The target is a Rieske domain-containing protein from Sulfolobaceae.

Target sequence: MAPVKKVKLCNISDVNEGDIKGFRIENRSLIVIKVKNKIYVYDALCTHRNCNLARMGILKDNKIVCTCHESEFDIETGKPVNGLARKPLTKYEFVIEDNTISVIIP

Starting nanobody, numbered sequentially along the chain: EVKLVESGGGLVQPGGSLRLSCAASGSLSDFPLVGWYRQTPGKQRDLVADIYATGGTKYGDSVKGRFTISRDNTKNTVYLQMNSLKPEDTAVYYCYGQIAGKPPYWGQGTQVTVSS

This is the structural model for those sequences.
């Protein structure tokens, strides 16, 4: 098993309720979402046609909505729930230590 | 900083029509999504209609076929044409808009009352 990497993204206070914040690390584009005081970390690219959700995404009705072609994903699972996307968003494991959000990269 | 102001509400008889307007203080073309919600006292806000910058629309089940949303970016205005109104359409109607990555902006609301 390859060693995992822990990569710092931001302080938890840098992400407000209802935010989608984008990050680029190690040739990966990620988003961090805060909804109802819970943090979610996903790949930033919409699975329909790779629109960047940090720039084209919104949170609406407990869904992540890609405004390029109106694909909708469940916030908690990343699964497509409406629109043209057929694959879930890739979820990343993360930790919060000393108010810092760090993503776990395999 | 963005301000949304609704107008066009009022009292109307069942079966009647109203047209709501929502004027944006900034450029409406900066909003990938704008729309309308409505709320009756003691209940959560319900989706009425969405319109995307791409032209796609979505309607709540109870209004589909009776209401039409449109946007005019040159006038910075979103419209809601409400036809065949019913007493259950009585509510405060809120305009809203979303910029990518931000929580929604809400108007102050306009009252629509459908009663004989």
């Amino acid at each position: 098993m390859a060693p995992v990497k822990k990569v710092k993204l931001c302080n938890i206070s840098d992400v407000n309720e209802g935010d989608i914040k984008g990050f680029r690390i190690e040739n990966r584009s990620l988003i961090v979402i805060k909804v109802k005081n819970k943090i979610y970390v996903y790949d930033a690219l919409c699975t329909h046609r790779n629109c960047n959700l940090a720039r084209m995404g919104i949170l609406k009705d407990n869904k992540i909505v890609c405004t390029c072609h109106e694909s909708e994903f469940d916030i908690e699972t990343g699964k497509p729930v409406n629109g043209l996307a057929r694959k879930p968003l890739t979820k990343y494991e993360f930790v919060i230590e000393d108010n810092t959000i760090s993503v776990i990269i395999p | 900083e963005v301000k949304l102001v609704e107008s066009g509400g009022g009292l109307v008889q069942p079966g009647g029509s109203l047209r709501l307007s929502c004027a944006a203080s900034g450029s409406l073309s900066d909003f990938p999504l704008v729309g309308w919600y409505r709320q009756t006292p003691g209940k959560q806000r319900d989706l009425v209609a969405d319109i995307y910058a791409t032209g796609g629309t979505k309607y709540g089940d109870s209004v589909k076929g009776r209401f039409t949303i449109s946007r005019d970016n040159t006038k910075n205005t979103v419209y809601l044409q409400m036809n065949s109104l019913k007493p259950e359409d009585t509510a405060v109607y809120y305009c809203y808009g979303q910029i990518a990555g931000k929580p929604p902006y809400w108007g102050q609301g306009t009252q629509v009352t459908v009663s004989s």

All structures and binding outcomes described here were predicted by computer, and none was measured in an experiment.

## Mutant 1

The first replacements in the nanobody were Leu33→Trp + Gly56→Glu, in CDR1 and CDR2. The starting design could not be placed reliably on the target, so neither original residue had known partners. Predicted affinity fell. Adding a large ring and a negative charge left the placement uncertain, and the start remained the running best.

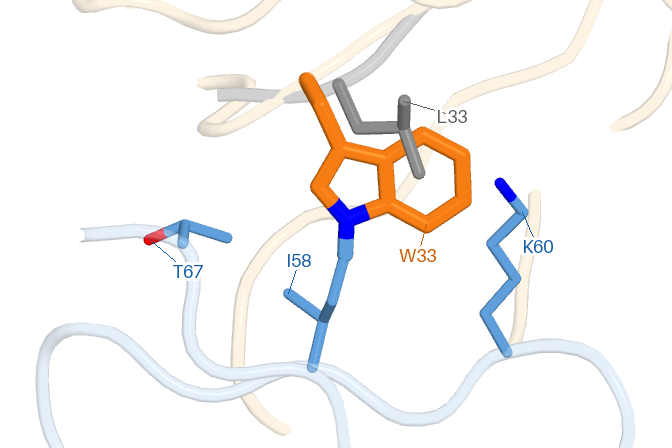
Leu33→Trp near target Ile58, Lys60 and Thr67, with the old side chain gray, the new one orange and target residues blue. The close-ups each come from a single predicted structure, whose polar contacts are dashed; some don't hold up in repeat predictions, and the text doesn't count them.

## Mutant 2

Tyr52→His + Gly56→Ala changed two CDR2 residues with no established contacts. Predicted binding was weaker. The mutant also lacked a dependable placement, so contacts could not explain the drop.

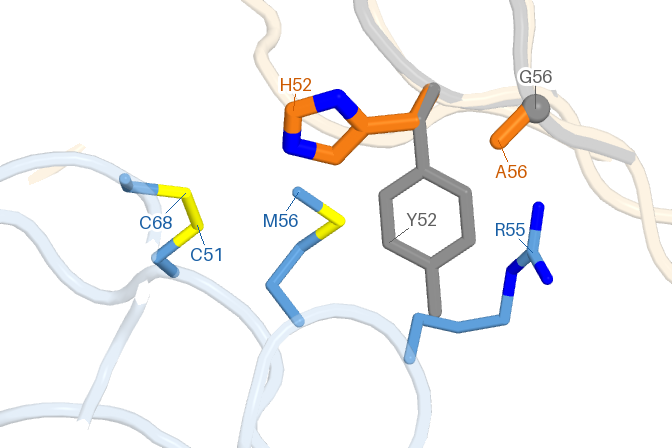
Tyr52→His + Gly56→Ala near target Cys51, Arg55, Met56 and Cys68, with the old binder laid onto the new pose.

## Mutant 3

Leu33→Ile + Tyr52→Asp reshaped one hydrophobic side chain and traded an aromatic ring for an acid, again without known partners. The pair was predicted to weaken binding, and no trustworthy interface emerged.

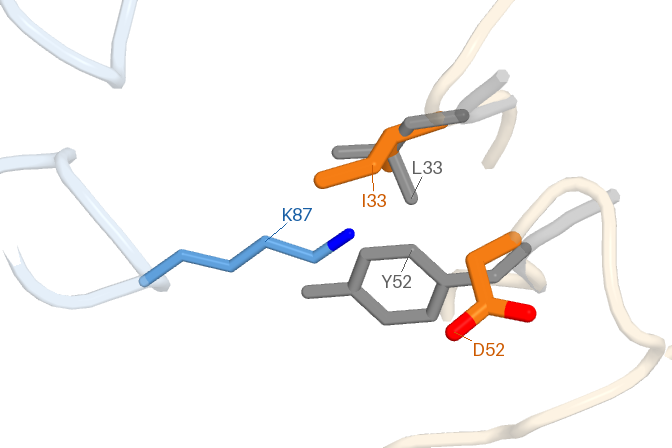
Leu33→Ile + Tyr52→Asp with target Lys87, the old binder laid onto the new pose.

## Mutant 4

Leu33→Tyr + Ala100→Asp put a ring in CDR1 and a charge in CDR3, where the original contacts were unknown. This mutant was inferior by the score. Its position on the target stayed unresolved, leaving the cause open.

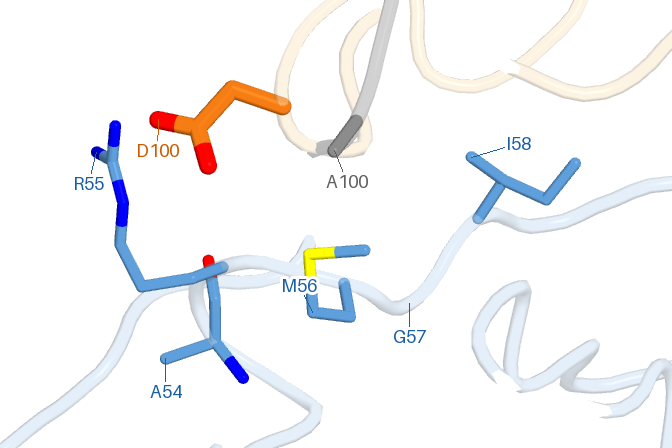
Ala100→Asp near target Ala54, Arg55, Met56, Gly57 and Ile58.

## Mutant 5

Asp50→Ser + Ala100→Tyr removed a CDR2 charge and enlarged a CDR3 residue, neither with assigned partners. Predicted binding was reduced, and the complex remained too uncertain to interpret.

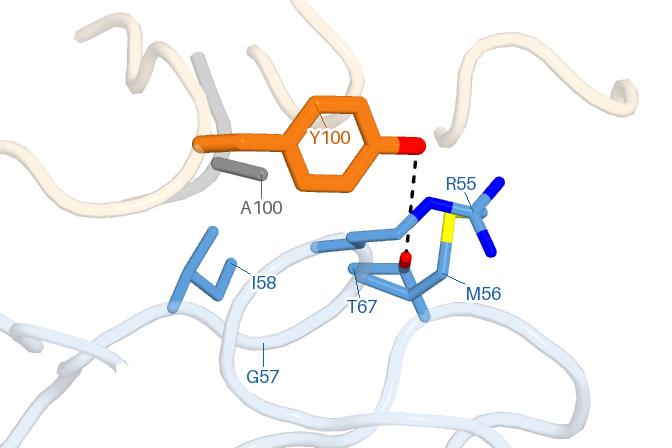
Ala100→Tyr near target Arg55, Met56, Gly57, Ile58 and Thr67.

## Mutant 6

Pro32→Leu + Gly56→Pro took a proline out of CDR1 and put one into CDR2, at positions without established contacts. Predicted affinity rose, and this mutant became the running best.

A credible interface now appeared. Leu32 rested against target Met56, Ile58 and Thr67, and Pro56 against target Glu70. Leucine's nonpolar branch plausibly suited that largely hydrophobic patch, although proline's stiffening of CDR2 may also have contributed.

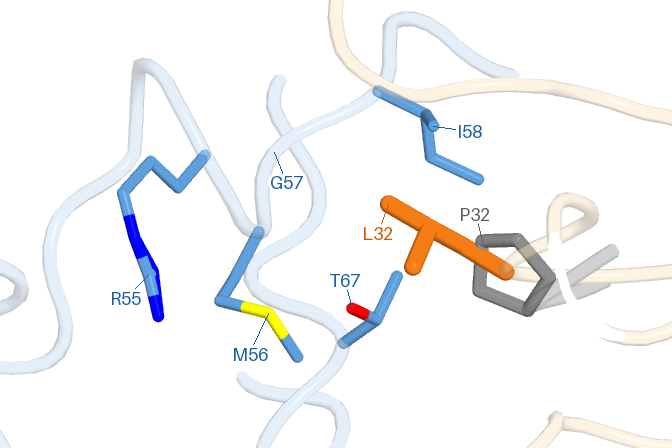
Pro32→Leu near target Arg55, Met56, Gly57, Ile58 and Thr67.

## Mutant 7

Ala53→Arg + Pro56→Ser altered CDR2, where Ala53 had no persistent partner and Pro56 lay against target Glu70. Predicted binding was improved, and both replacements were carried forward.

Ser56 formed a hydrogen bond to target Glu70, while Arg53 only grazed target Met56. The binder's Lys58 gained a salt bridge to that same glutamate, and its Tyr37 gained hydrogen bonds to target Lys60 and Asp61. A hydroxyl can donate a hydrogen bond to a carboxylate, which proline cannot, and this may explain part of the gain.

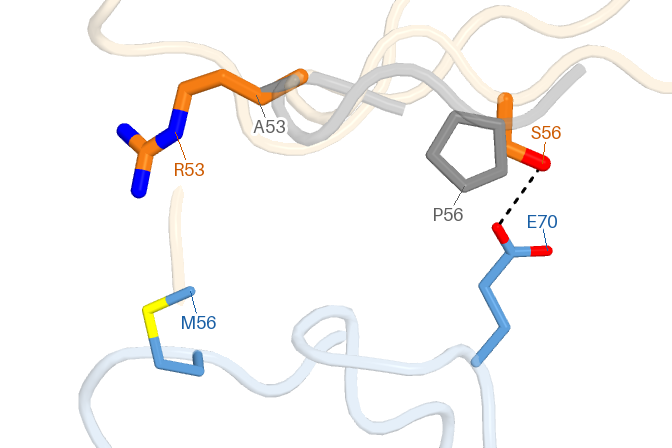
Pro56→Ser + Ala53→Arg near target Met56 and Glu70.

## Mutant 8

Thr57→Ala + Ile99→Val trimmed two side chains. Thr57 in CDR2 had no lasting contact, and Ile99 in CDR3 just brushed target Ile58. Predicted binding was stronger, making this the running best.

Ala57 and Val99 behaved much like their predecessors. Elsewhere, binder Lys102 gained a salt bridge to target Asp19, while the Tyr37 hydrogen bonds and a bridge from binder Lys58 to target Glu72 disappeared. The benefit may have come from the loops settling differently, but the contacts did not clearly explain it.

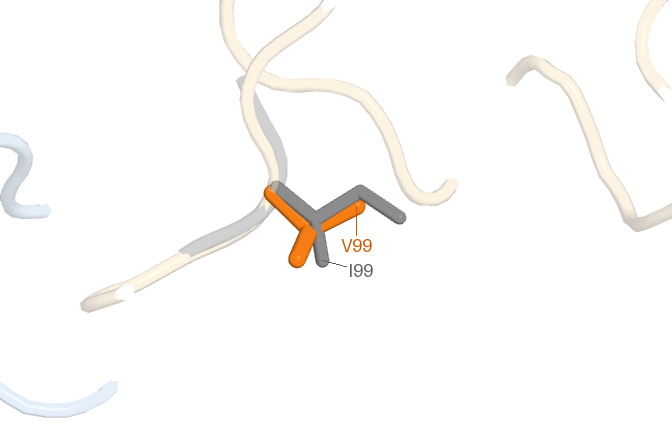
Ile99→Val, with no target residue close enough to be drawn.

## Mutant 9

Ser56→Pro + Pro103→Leu replaced the serine bonded to target Glu70 and the CDR3 proline lying against target Gly18. Predicted affinity fell sharply.

Pro56 still touched target Glu70, but the hydrogen bond and the salt bridge from binder Lys58 were gone. Leu103 stayed against target Gly18, and binder Tyr52 picked up target Val65. Losing the polar contacts probably mattered, though removing proline may also have loosened CDR3.

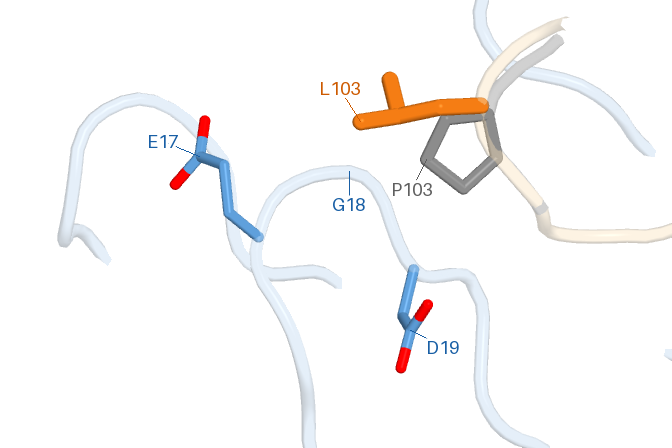
Pro103→Leu near target Glu17, Gly18 and Asp19.

## Mutant 10

Leu32→Phe + Tyr96→Lys changed the leucine seated on target Met56, Ile58 and Thr67, and a CDR3 tyrosine that skimmed target Lys60. Predicted binding was much weaker, and the nanobody could no longer be placed reliably. Phenylalanine may have been too bulky for the patch, or the new lysine may have been repelled by the target's.

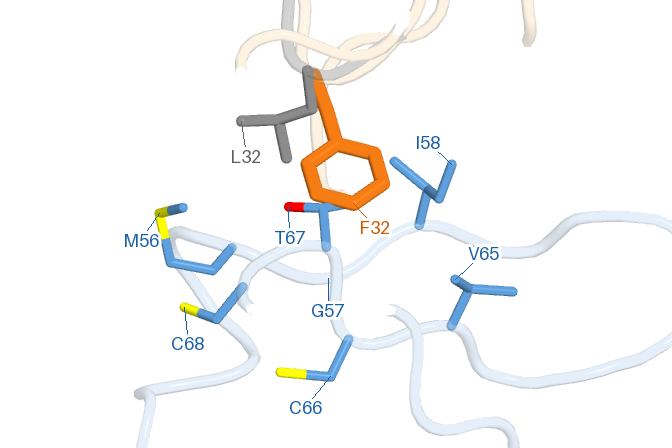
Leu32→Phe laid onto the earlier design's pose, near target Met56, Gly57, Ile58 and Val65 through Cys68.

## Mutant 11

Thr54→Asn + Pro103→Ile involved a CDR2 threonine in light contact with target Thr67 and Cys68, and the proline against target Gly18. The mutant was far inferior by the score, with no dependable binding arrangement. Both mutants lacking Pro103 had now fared poorly, suggesting that its rigidity helped, although each carried a second change.

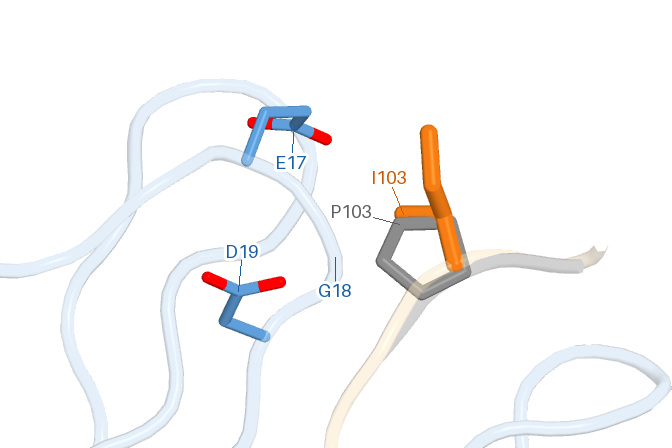
Pro103→Ile near target Glu17, Gly18 and Asp19.

## Mutant 12

Leu32→Pro + Arg53→Ala restored two starting residues. Leu32 had covered target Met56, Ile58 and Thr67, while Arg53 had grazed target Met56. Predicted binding was greatly reduced.

Pro32 reached only target Thr67, and Ala53 had no regular partner. The interface shifted: binder Tyr52 moved from target Thr67 to Val65, binder Ala100 moved from target Arg55 to Met56, and binder Lys58 lost its bridge to target Glu70. A new hydrogen bond from binder Thr54 to that glutamate did not compensate. Leucine's hydrophobic reach was probably missed, though arginine's share could not be separated.

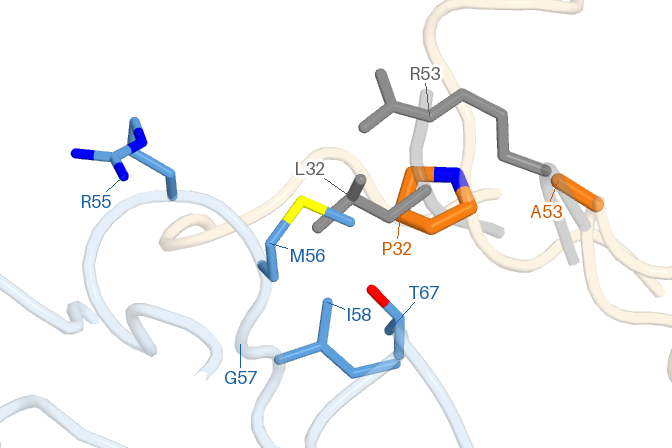
Leu32→Pro + Arg53→Ala near target Arg55, Met56, Gly57, Ile58 and Thr67.

## Mutant 13

Leu32→Gln + Arg53→Lys changed the same two residues, both in contact with target Met56, and kept the positive charge. The pair was predicted to weaken binding.

Gln32 kept target Ile58 and Thr67 and hydrogen-bonded to the latter, but neither new residue held target Met56, which met binder Ala100 instead. Binder Lys102 lost its bridge to target Asp19. An extra hydrogen bond seemed a poor exchange for nonpolar coverage and a salt bridge.

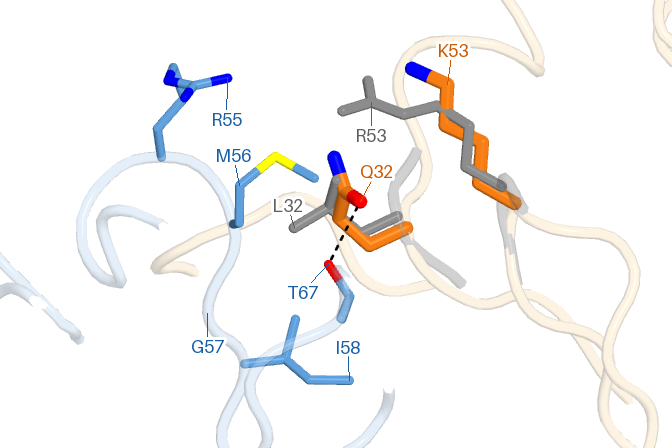
Leu32→Gln + Arg53→Lys near target Arg55, Met56, Gly57, Ile58 and Thr67.

## Mutant 14

Leu33→Gln + Tyr96→Arg replaced a leucine resting on target Ile58 and Lys60, and the tyrosine skimming that lysine. Predicted affinity fell steeply.

Gln33 kept both partners, and Arg96 lightly touched target Leu59 and Lys60, but the bridge from binder Lys102 to target Asp19 was lost. Similar contacts can hide less suitable chemistry: an amide now faced an isoleucine, and a positive charge sat beside a lysine. Either could have been costly.

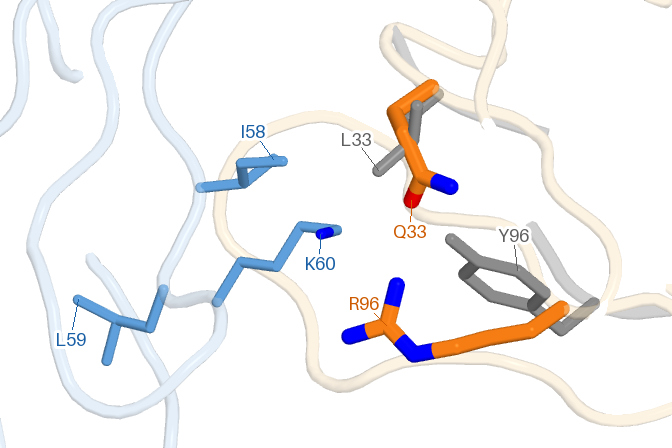
Leu33→Gln + Tyr96→Arg near target Ile58, Leu59 and Lys60.

## Mutant 15

Ala100→Thr + Gly101→Glu enlarged neighbors in CDR3. Ala100 had leaned on target Arg55, and Gly101 had formed backbone-to-backbone hydrogen bonds with target Ile20 and Gly57. Predicted binding was far weaker, and the placement became uncertain. Backbone pairing requires a close approach, which larger side chains probably obstructed.

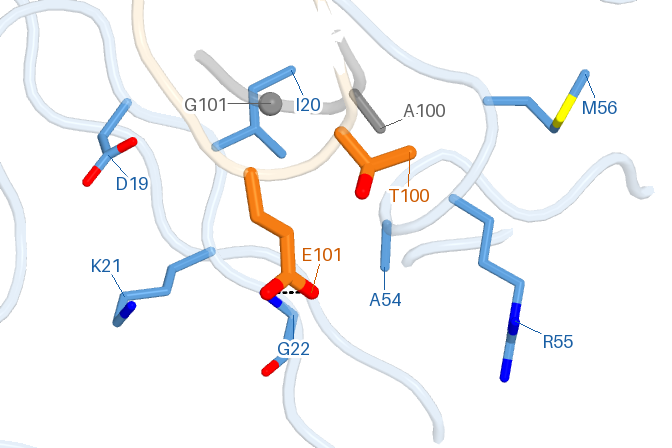
Gly101→Glu + Ala100→Thr near target Asp19 through Gly22 and Ala54 through Met56.

## Mutant 16

Leu32→Thr + Gly101→Glu shortened the leucine on the target's hydrophobic patch and again replaced the glycine bonded to the target backbone. Predicted binding was severely reduced, with no credible arrangement left. A second large loss with Glu101 supported a need for glycine, but threonine's shorter, more polar side chain could also have contributed.

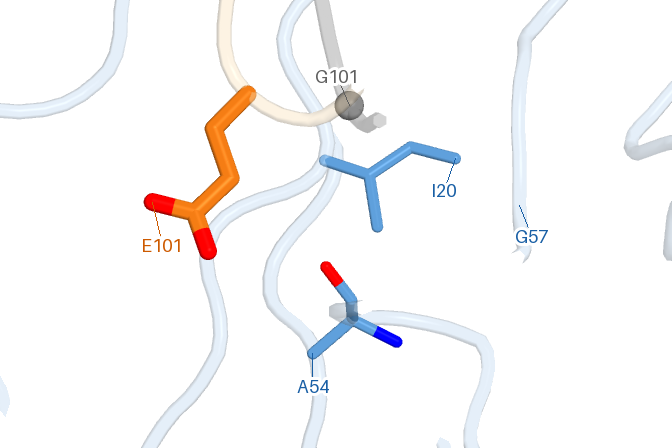
Gly101→Glu laid onto the earlier design's pose, near target Ile20, Ala54 and Gly57.

## Mutant 17

Arg53→Lys + Ala100→Leu changed the residues touching target Met56 and Arg55, respectively. Predicted affinity dropped markedly, and the interface was no longer well defined. Lys53 had been compatible with a defined interface in mutant 13, so crowding by Leu100 was the likelier cause.

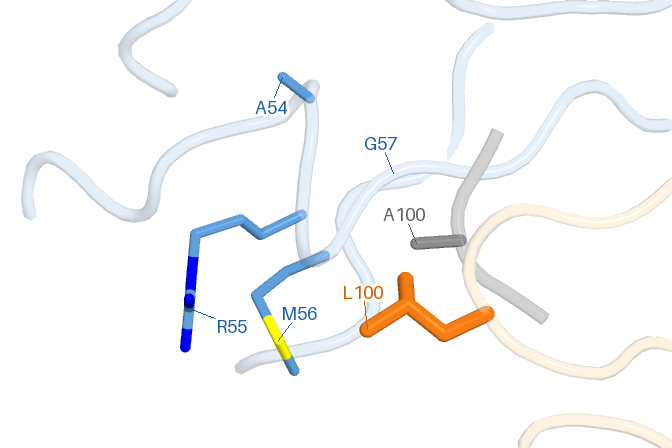
Ala100→Leu near target Ala54, Arg55, Met56 and Gly57.

## Mutant 18

Tyr96→Trp + Gln98→Val altered the tyrosine skimming target Lys60 and a CDR3 glutamine that lay against target Ile58 while hydrogen-bonding to the backbone of target Leu59. The pair was predicted to weaken binding considerably, and no reliable placement remained. Valine's side chain cannot make that hydrogen bond, and tryptophan's bulk may have added to the loss.

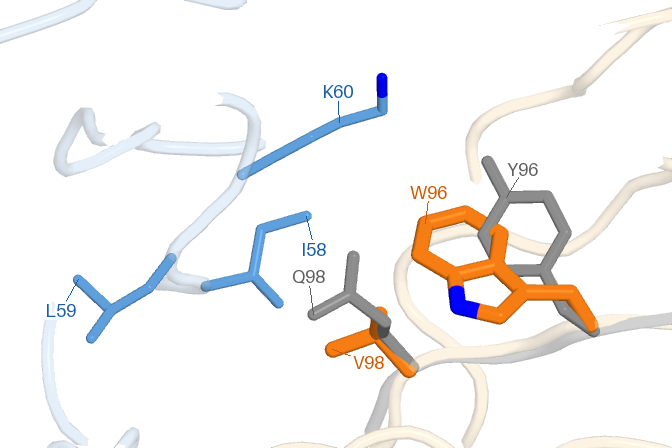
Gln98→Val + Tyr96→Trp laid onto the earlier design's pose, near target Ile58, Leu59 and Lys60.

## What the predictions favor

The best design overall was mutant 8, carrying Pro32→Leu + Ala53→Arg + Gly56→Ser + Thr57→Ala + Ile99→Val. Its predicted binding was far stronger than the start's, and its interface was modelled with moderate confidence.

Final sequence: EVKLVESGGGLVQPGGSLRLSCAASGSLSDFLLVGWYRQTPGKQRDLVADIYRTGSAKYGDSVKGRFTISRDNTKNTVYLQMNSLKPEDTAVYYCYGQVAGKPPYWGQGTQVTVSS

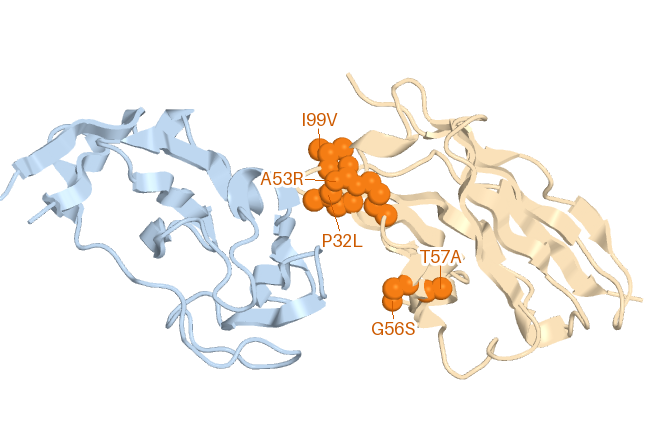
The whole final complex, with the target pale blue, the binder pale orange and side chains that differ from the start as orange spheres.

Because replacements came in pairs, preferences at single positions remain inferences. The predictions favored medium-sized hydrophobic residues, binder Leu32 and Leu33, over the target surface formed by Met56, Ile58, Lys60 and Thr67. In CDR3 they favored small Ala100 against target Arg55, Gly101 bonded to the target backbone at Ile20 and Gly57, Pro103 against target Gly18, and Gln98 bonded to the backbone of target Leu59.

Around this core, the target's charges called for complementary partners. Target Glu70 was met by the binder's Ser56 hydroxyl, Lys58 charge and Tyr52 ring, while target Lys60 paired with binder Asp50 and target Asp19 with binder Lys102.

On the binder, the predictions argued against shorter, polar or aromatic replacements for Leu32 and Leu33, positive charge at position 96, extra bulk at 100 or 101, removal of Pro103, and loss of the hydrogen-bonding side chains at 56 and 98.